# Designing a minibinder for 8-oxo-dGTP diphosphatase

How does a small protein grip a surface rich in prolines, tryptophans and alanines? Such a site offers rings and methyl groups to pack against, but also backbone polar groups that are costly to bury without a partner. This is the problem posed by the target, 8-oxo-dGTP diphosphatase from Actinomycetes.

Target sequence: MSHDLDTCVVAAAIVDDFQRPRRLLAARRTHPAELSGWWELPGGKVDGAESPVDALHRELKEELGIGAELGAEISGPADGLWPLRPGLVMRVWWAMIIEGSPEPLQDHDRICWLGPSEWLNVPWLPSDTAVIAHIIDARRSGSVDHTPDST

Starting minibinder, 90 residues: MDKIKKGSLAFYEDGKLLPVMIQYNEETGRLNFEIQLIDFEKGEFEFFEFVIQNGKISFLDDDDDEEFFKEVAKKILKKLKELKDIDFRQ

Computed backbone of the complex, before any changes:
């Protein structure tokens, strides 16, 4: 499978509650220049031999200064993965903050808690847009309609 | 290029998810669109890009399937008209 050789990015959909998430944390990128000013779910590449979960915990500490509890993985379309581009895939987990308060310490210059019906109200990168659109669609199918329109 | 406005949107088309990244250069009037086409059933995706400037659409990627990309671009532009909350207003 071509995905077995891909570089892996890990990311967190940081929310206020796993059962009924109402708020979602978004972070605005500063690098590279062509992606500066776009918003993403916080995370980064898996380094060396570390596990994806260890990488996500490390990235959340480095970028935001937080410790988090991870919930379920949000499965993507390619054997659970979210394709970003050839050679690069992303894995995403639900997360809740259990330690610290998030601050944009590196790689980001701004963070924002997006409220009900606001989860698409920042210019997300395409892969992150895909994740957000997918989870909004799944919530509508399960038992939760779209929240009222954003502002 | 000091004033680049950014936006994003997503929609489903023919059972595929299309996330779209949009950049608008206020100085030149150039709109850049970067699109993924995600097929959840097959686990596949394509990536393509087009530009609108001076009322002209130009595709920056693969030439082999130009008519398909034109159809997708038209659907994206229709979607933009329907979404009054596009980030460009912010």
């Amino acid at each position: 499978m071509s995905h077995d050789l891909d570089t892996c990015v890990v990311a967190a959909a940081i929310v206020d509650d796993f059962q009924r998430p109402r708020r979602l944390l978004a972070a605005r990128r500063t690098h590279p220049a062509e992606l500066s000013g776009w918003w993403e779910l916080p995370g980064g590449k898996v380094d060396g031999a570390e596990s994806p979960v260890d990488a996500l915990h490390r990235e959340l500490k480095e970028e935001l200064g937080i410790g988090a509890e991870l919930g379920a993985e949000i499965s993507g379309p390619a054997d659970g993965l979210w394709p970003l581009r050839p050679g690069l895939v992303m894995r995403v987990w639900w997360a809740m903050i259990i330690e610290g308060s998030p601050e944009p310490l590196q790689d980001h210059d701004r963070i924002c808690w997006l409220g009900p019906s606001e989860w698409l109200n920042v210019p997300w990168l395409p892969s992150d847009t895909a994740v957000i659109a997918h989870i909004i669609d799944a919530r509508r199918s399960g038992s939760v309609d779209h929240t009222p329109d954003s502002t | 290029m000091d004033k680049i406005k950014k936006g994003s949107l997503a929609f489903y088309e023919d059972g595929k998810l299309l996330p779209v990244m949009i950049q608008y250069n206020e100085e030149t009037g150039r709109l850049n669109f970067e699109i993924q086409l995600i097929d959840f059933e097959k686990g596949e995706f394509e990536f393509f890009e087009f530009v609108i400037q001076n009322g002209k659409i130009s595709f920056l990627d693969d030439d082999d399937d130009e008519e398909f990309f034109k159809e997708v671009a038209k659907k994206i532009l229709k979607k933009l008209k329907e979404l009054k909350d596009i980030d460009f207003r912010q």

Every verdict on binding comes from a computed assessment of a predicted structure, and nothing is measured. Each variant is made from, and compared with, the best design so far, and only improvements carry forward.

## 1. S8D

What does aspartate do at position 8, in the binder's first strand?

Predicted binding is greatly reduced. Binder Ser8 hydrogen-bonds to the backbone of target Val122 and Trp124 and rests against Pro123, whereas the variant cannot be placed reliably. A larger, charged group probably fits poorly so close to that backbone.

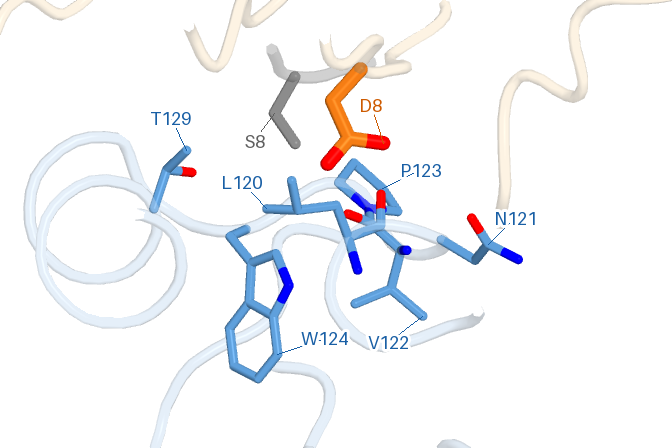
S8D near target Val122, Pro123 and Trp124, with the old side chain gray, the new one orange and target residues blue. Dashes in these pictures mark polar contacts in a single prediction; the text follows the consensus of the predictions, so the two can differ.

## 2. K6Y

How does an aromatic ring fare at position 6 of the same strand?

It sharply reduces predicted binding. Binder Lys6 lies against target Gly37, Trp38 and Pro123, and with tyrosine no dependable arrangement emerges. A rigid ring may not fit where a flexible chain does.

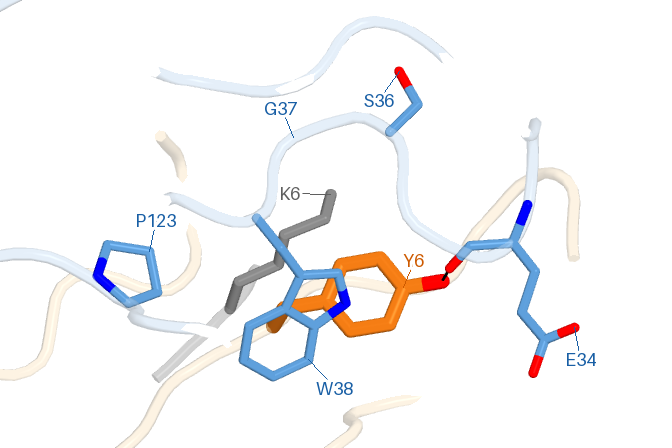
K6Y beside target Gly37, Trp38 and Pro123.

## 3. M21I+I38F+F40R

What follows from changing the second strand, third strand and a loop together?

Predicted binding is greatly reduced, and the complex becomes uncertain. Originally, binder Met21 meets target Trp38, Leu125 and Pro126; binder Ile38 meets target Pro77; and binder Phe40 meets target Pro77, Trp82 and His134. Branching, bulk or charge could each disturb this largely nonpolar packing.

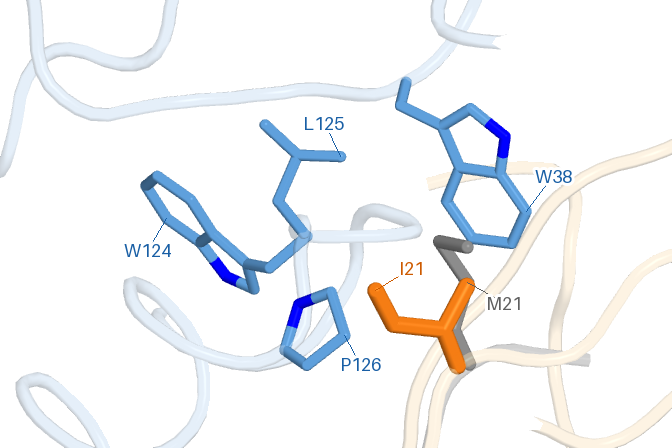
M21I near target Trp38, Leu125 and Pro126, with the variant superimposed on the earlier design's pose.

## 4. S8V+D85T+D87M

What happens when binder Ser8 becomes valine and two loop aspartates are replaced?

The combination reduces predicted binding and leaves the binder's placement unclear. Binder Asp85 has no lasting target contact, and Asp87 only grazes target Asn121. That makes the branched valine the likeliest cause, though its effect is not isolated.

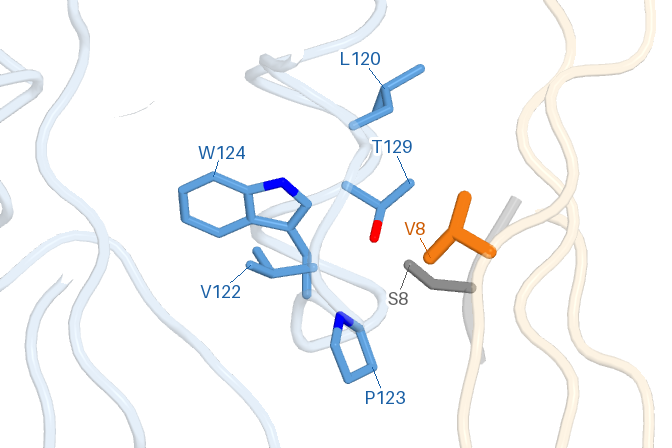
S8V beside target Val122, Pro123 and Trp124.

## 5. F45Y

Does adding a hydroxyl to binder Phe45, in the fourth strand, matter?

Predicted binding is essentially unchanged. Either ring sits against target Pro83, which suggests that the hydroxyl adds little. Binder Phe40 also picks up target Gly76, without evident benefit.

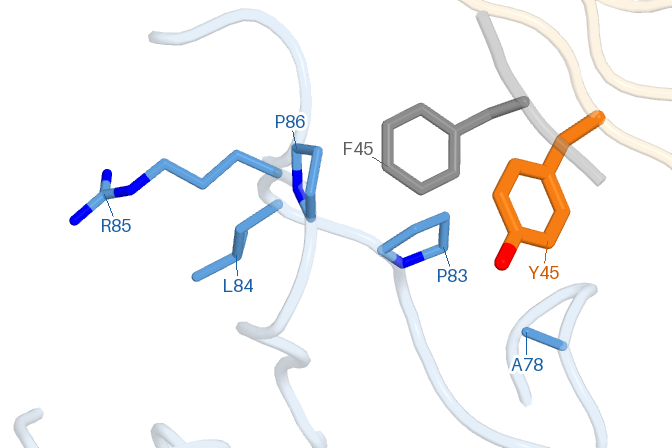
F45Y near target Ala78 and Pro83.

## 6. D87Y

What does tyrosine do in the loop at the binder's C-terminal end?

It leaves predicted binding about the same. Binder Asp87 only brushes target Asn121, while Tyr87 leans on target Leu120 and hydrogen-bonds to its backbone. The contacts do not explain why no gain follows.

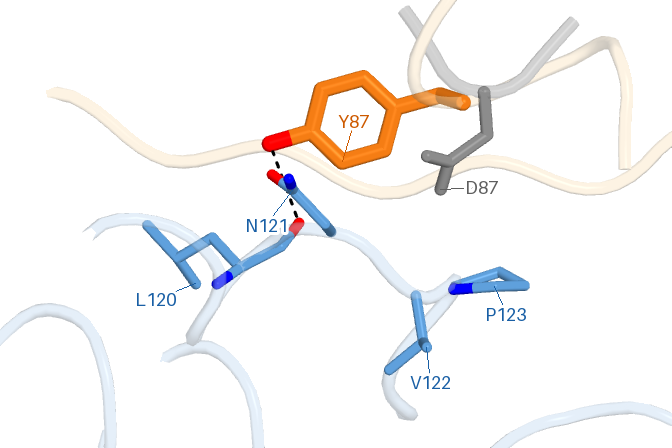
D87Y beside target Leu120 and Asn121.

## 7. S8N

How does a neutral amide compare with binder Ser8?

Predicted binding is reduced. Serine's hydrogen bonds to target Val122 and Trp124 give way to an uncertain complex. Since asparagine is uncharged, size seems to matter here, consistent with the aspartate and valine variants.

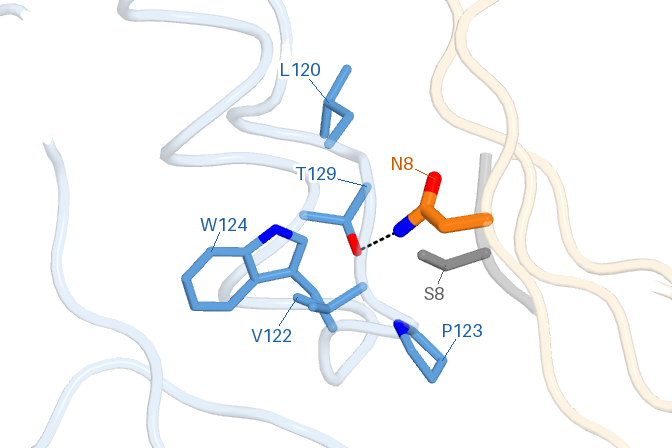
S8N near target Val122, Pro123 and Trp124.

## 8. G7R+S8A+L9I

What comes of three consecutive substitutions in the first strand?

Predicted binding is improved, and all three carry forward. Binder Ala8 gives up serine's hydrogen bonds and nestles against target Pro123 and Trp124. Like their predecessors, binder Arg7 only skims target Trp38 and Pro123, and binder Ile9 target Thr129. No single substitution can be credited.

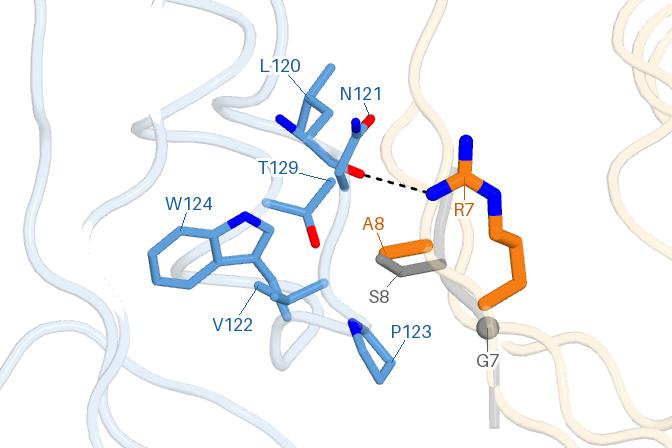
S8A and G7R near target Val122, Pro123 and Trp124.

## 9. P19A

What is the effect of exchanging a second-strand proline for alanine?

The exchange improves predicted binding and is kept. Both residues touch target Thr129 and Ala130. Elsewhere, binder Gln36 gains a hydrogen bond to the backbone of target Pro83, while binder Tyr12 loses one to target Asp137. Removing proline's backbone constraint may let the sheet settle differently.

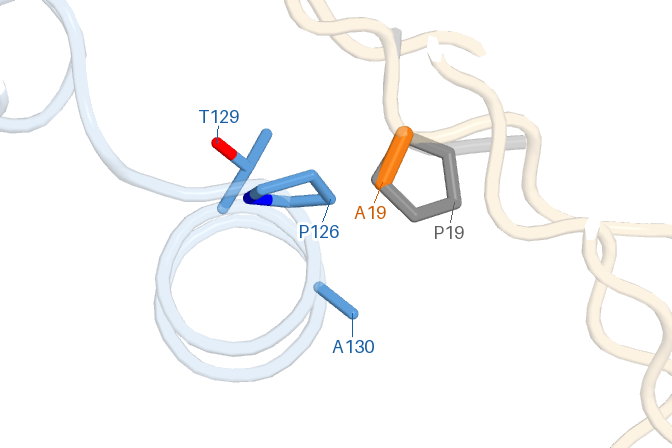
P19A beside target Pro126, Thr129 and Ala130.

## 10. A8S

What if serine returns to binder position 8?

There is little change in predicted binding, so alanine stays. Serine restores the hydrogen bonds to target Val122 and Trp124 and keeps alanine's packing. Those bonds may only repay the cost of taking the hydroxyl out of water. The earlier gain therefore probably owes more to G7R, L9I or both.

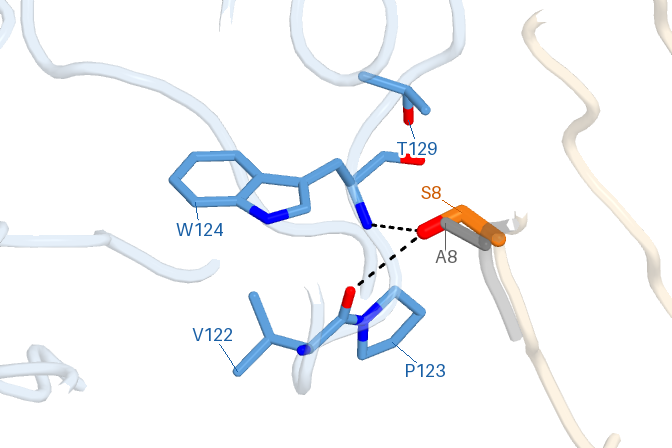
A8S near target Val122, Pro123 and Trp124.

## 11. E34H

How does histidine compare with glutamate at position 34, in the third strand?

Predicted binding is practically unchanged. Both side chains scarcely reach target Pro126, and a new hydrogen bond from binder Gln36 to target Ser127 brings no clear advantage.

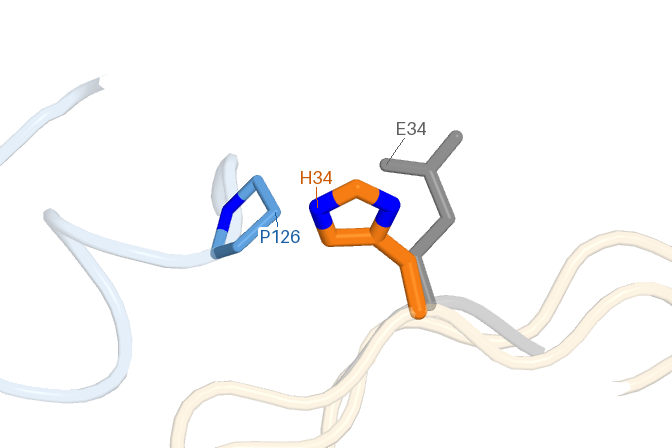
E34H beside target Pro126.

## 12. A8N+Q23W+F40I

What results from enlarging two strand residues while shrinking a loop residue?

A large reduction in predicted binding follows, with no trustworthy placement. Beforehand, binder Ala8 contacts target Pro123 and Trp124, binder Gln23 contacts target Trp38, and binder Phe40 contacts target Pro77, Trp82 and His134. Asparagine is suspect after S8N, but the bulky tryptophan or the lost phenyl ring may contribute.

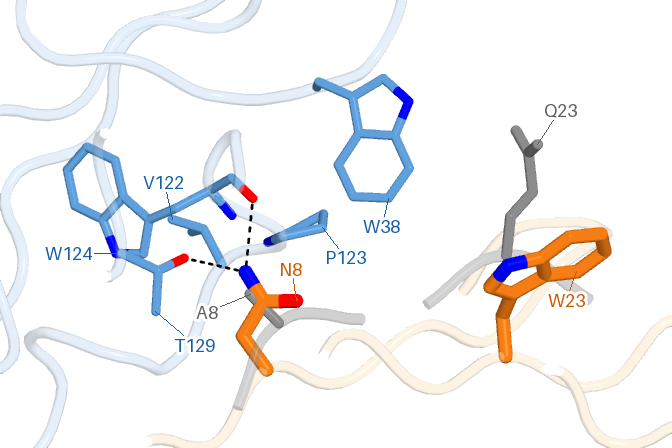
A8N and Q23W near target Trp38, Pro123 and Trp124.

## 13. E34Q

Does it matter if binder Glu34 loses its charge but keeps its shape?

Predicted binding holds roughly steady. Glutamine, like glutamate and histidine, makes only glancing contact with target Pro126, so the charge appears dispensable.

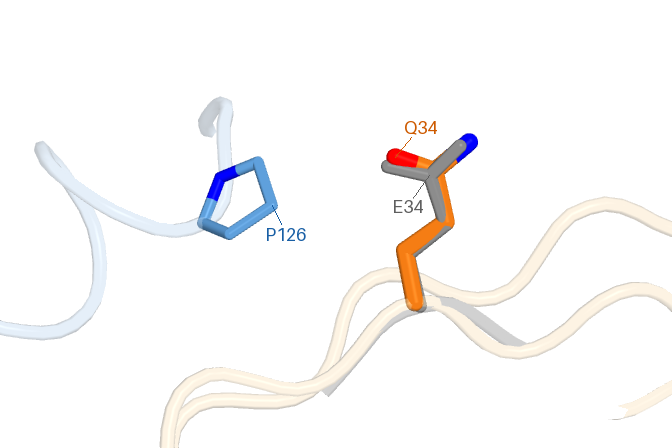
E34Q beside target Pro126.

## 14. Q36L

What happens when a third-strand glutamine becomes leucine?

Predicted binding is improved, making this the best design so far. Binder position 36 trades a hydrogen bond to the backbone of target Pro83 for packing against Pro83, Pro126 and Ser127. Binder Ile38 also gains contact with target Trp82. A hydrocarbon side chain plausibly suits the space between two proline rings better than an amide does.

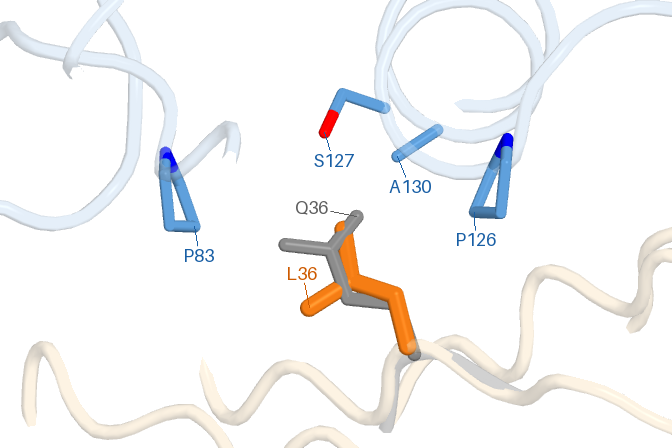
Q36L among target Pro83, Pro126 and Ser127.

## 15. F45K

How does lysine fare in place of binder Phe45?

It reduces predicted binding, although it still reaches target Pro83. A flat aromatic face probably complements proline better than a mobile, charged chain.

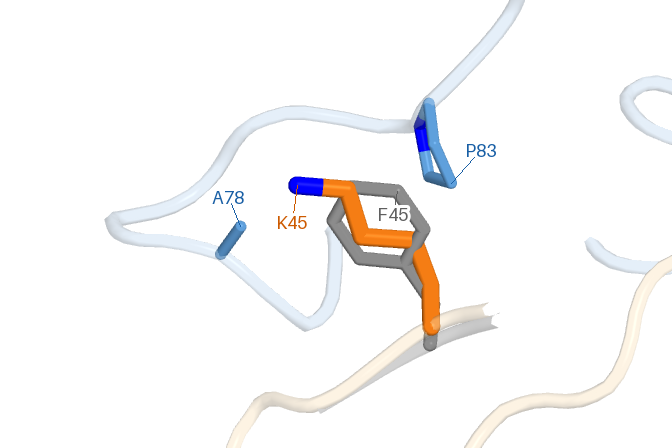
F45K near target Ala78 and Pro83.

## 16. A19E+L36I+F45Y

What do an acid, a leucine isomer and an added hydroxyl do across three strands?

Together they greatly reduce predicted binding, and no convincing complex is modelled. Binder Ala19 lies against target Thr129 and Ala130, where glutamate might bury a charge. Isoleucine could also upset binder Leu36's fit against target Pro83 and Pro126. F45Y, neutral earlier, is less suspect.

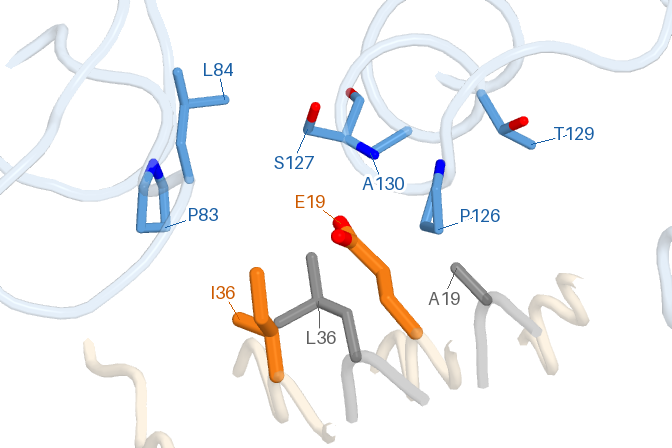
A19E and L36I near target Pro83, Pro126, Thr129 and Ala130.

## 17. K6E

What does reversing the charge at binder position 6 do?

Predicted binding is reduced. Glutamate keeps contact with target Trp38 and Pro123 but loses Gly37. Taken with K6Y, this suggests a preference for lysine's long, flexible chain, and perhaps for its positive charge near the tryptophan ring.

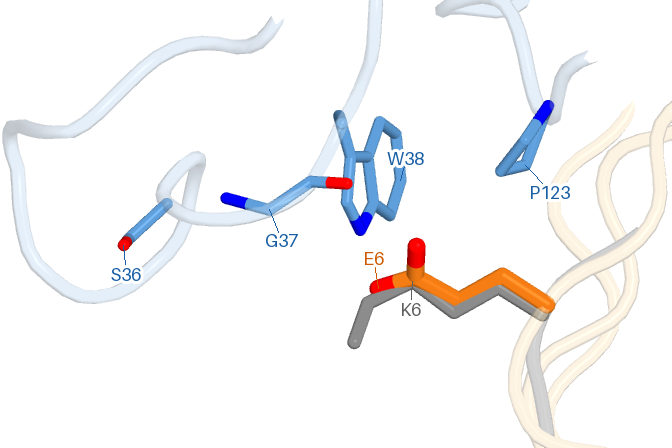
K6E beside target Gly37, Trp38 and Pro123.

## 18. F45Y

How does tyrosine alone behave at position 45 now that the binder has changed?

Predicted binding is again about unchanged, and phenylalanine stays. Binder Tyr45 keeps target Pro83 and adds Ala78, while binder Tyr12 gains packing with target Ala133 and His134 and a hydrogen bond to the latter. These extra contacts seem to add little. The result also points to A19E, L36I or both as the trouble in variant 16.

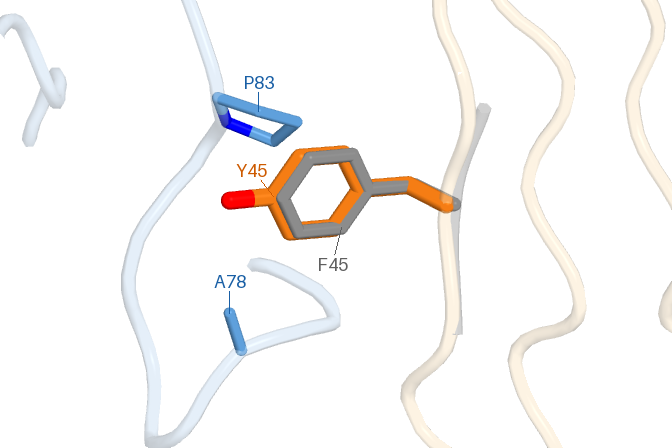
F45Y beside target Ala78 and Pro83.

## What this target wants

The best design overall carries G7R+S8A+L9I+P19A+Q36L. Its predicted binding is greatly improved over the start, and its interface is modelled with confidence.

Final sequence: MDKIKKRAIAFYEDGKLLAVMIQYNEETGRLNFEILLIDFEKGEFEFFEFVIQNGKISFLDDDDDEEFFKEVAKKILKKLKELKDIDFRQ

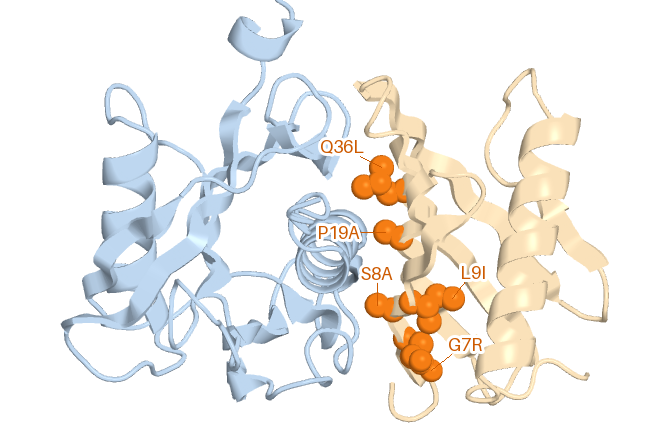
The final complex, with the target pale blue, the binder pale orange and side chains that differ from the start as orange spheres.

The predictions favor a largely nonpolar sheet face laid over the target's prolines and tryptophans. On the binder, they prefer lysine at 6 beside target Trp38, alanine or serine at 8 against target Pro123 and Trp124, and alanine at 19 against target Thr129 and Ala130. Leucine suits binder position 36, between target Pro83 and Pro126, and phenylalanine or tyrosine suits 45, on target Pro83. Binder Arg7 and Ile9 are worth keeping together, though their contacts do not explain their apparent benefit.

Binder Met21, Gln23, Ile38 and Phe40 also line the interface, but they are changed only in combinations, so their individual needs remain uncertain. Binder Tyr12, Leu17 and Phe47 add packing that no substitution tests, while positions 34 and 87 tolerate those tried.

The predictions argue against side chains larger than serine at 8, tyrosine or glutamate at 6, lysine at 45 and, less certainly, glutamate at 19 or isoleucine at 36. At this site, they tend to reward a close fit more than an extra hydrogen bond.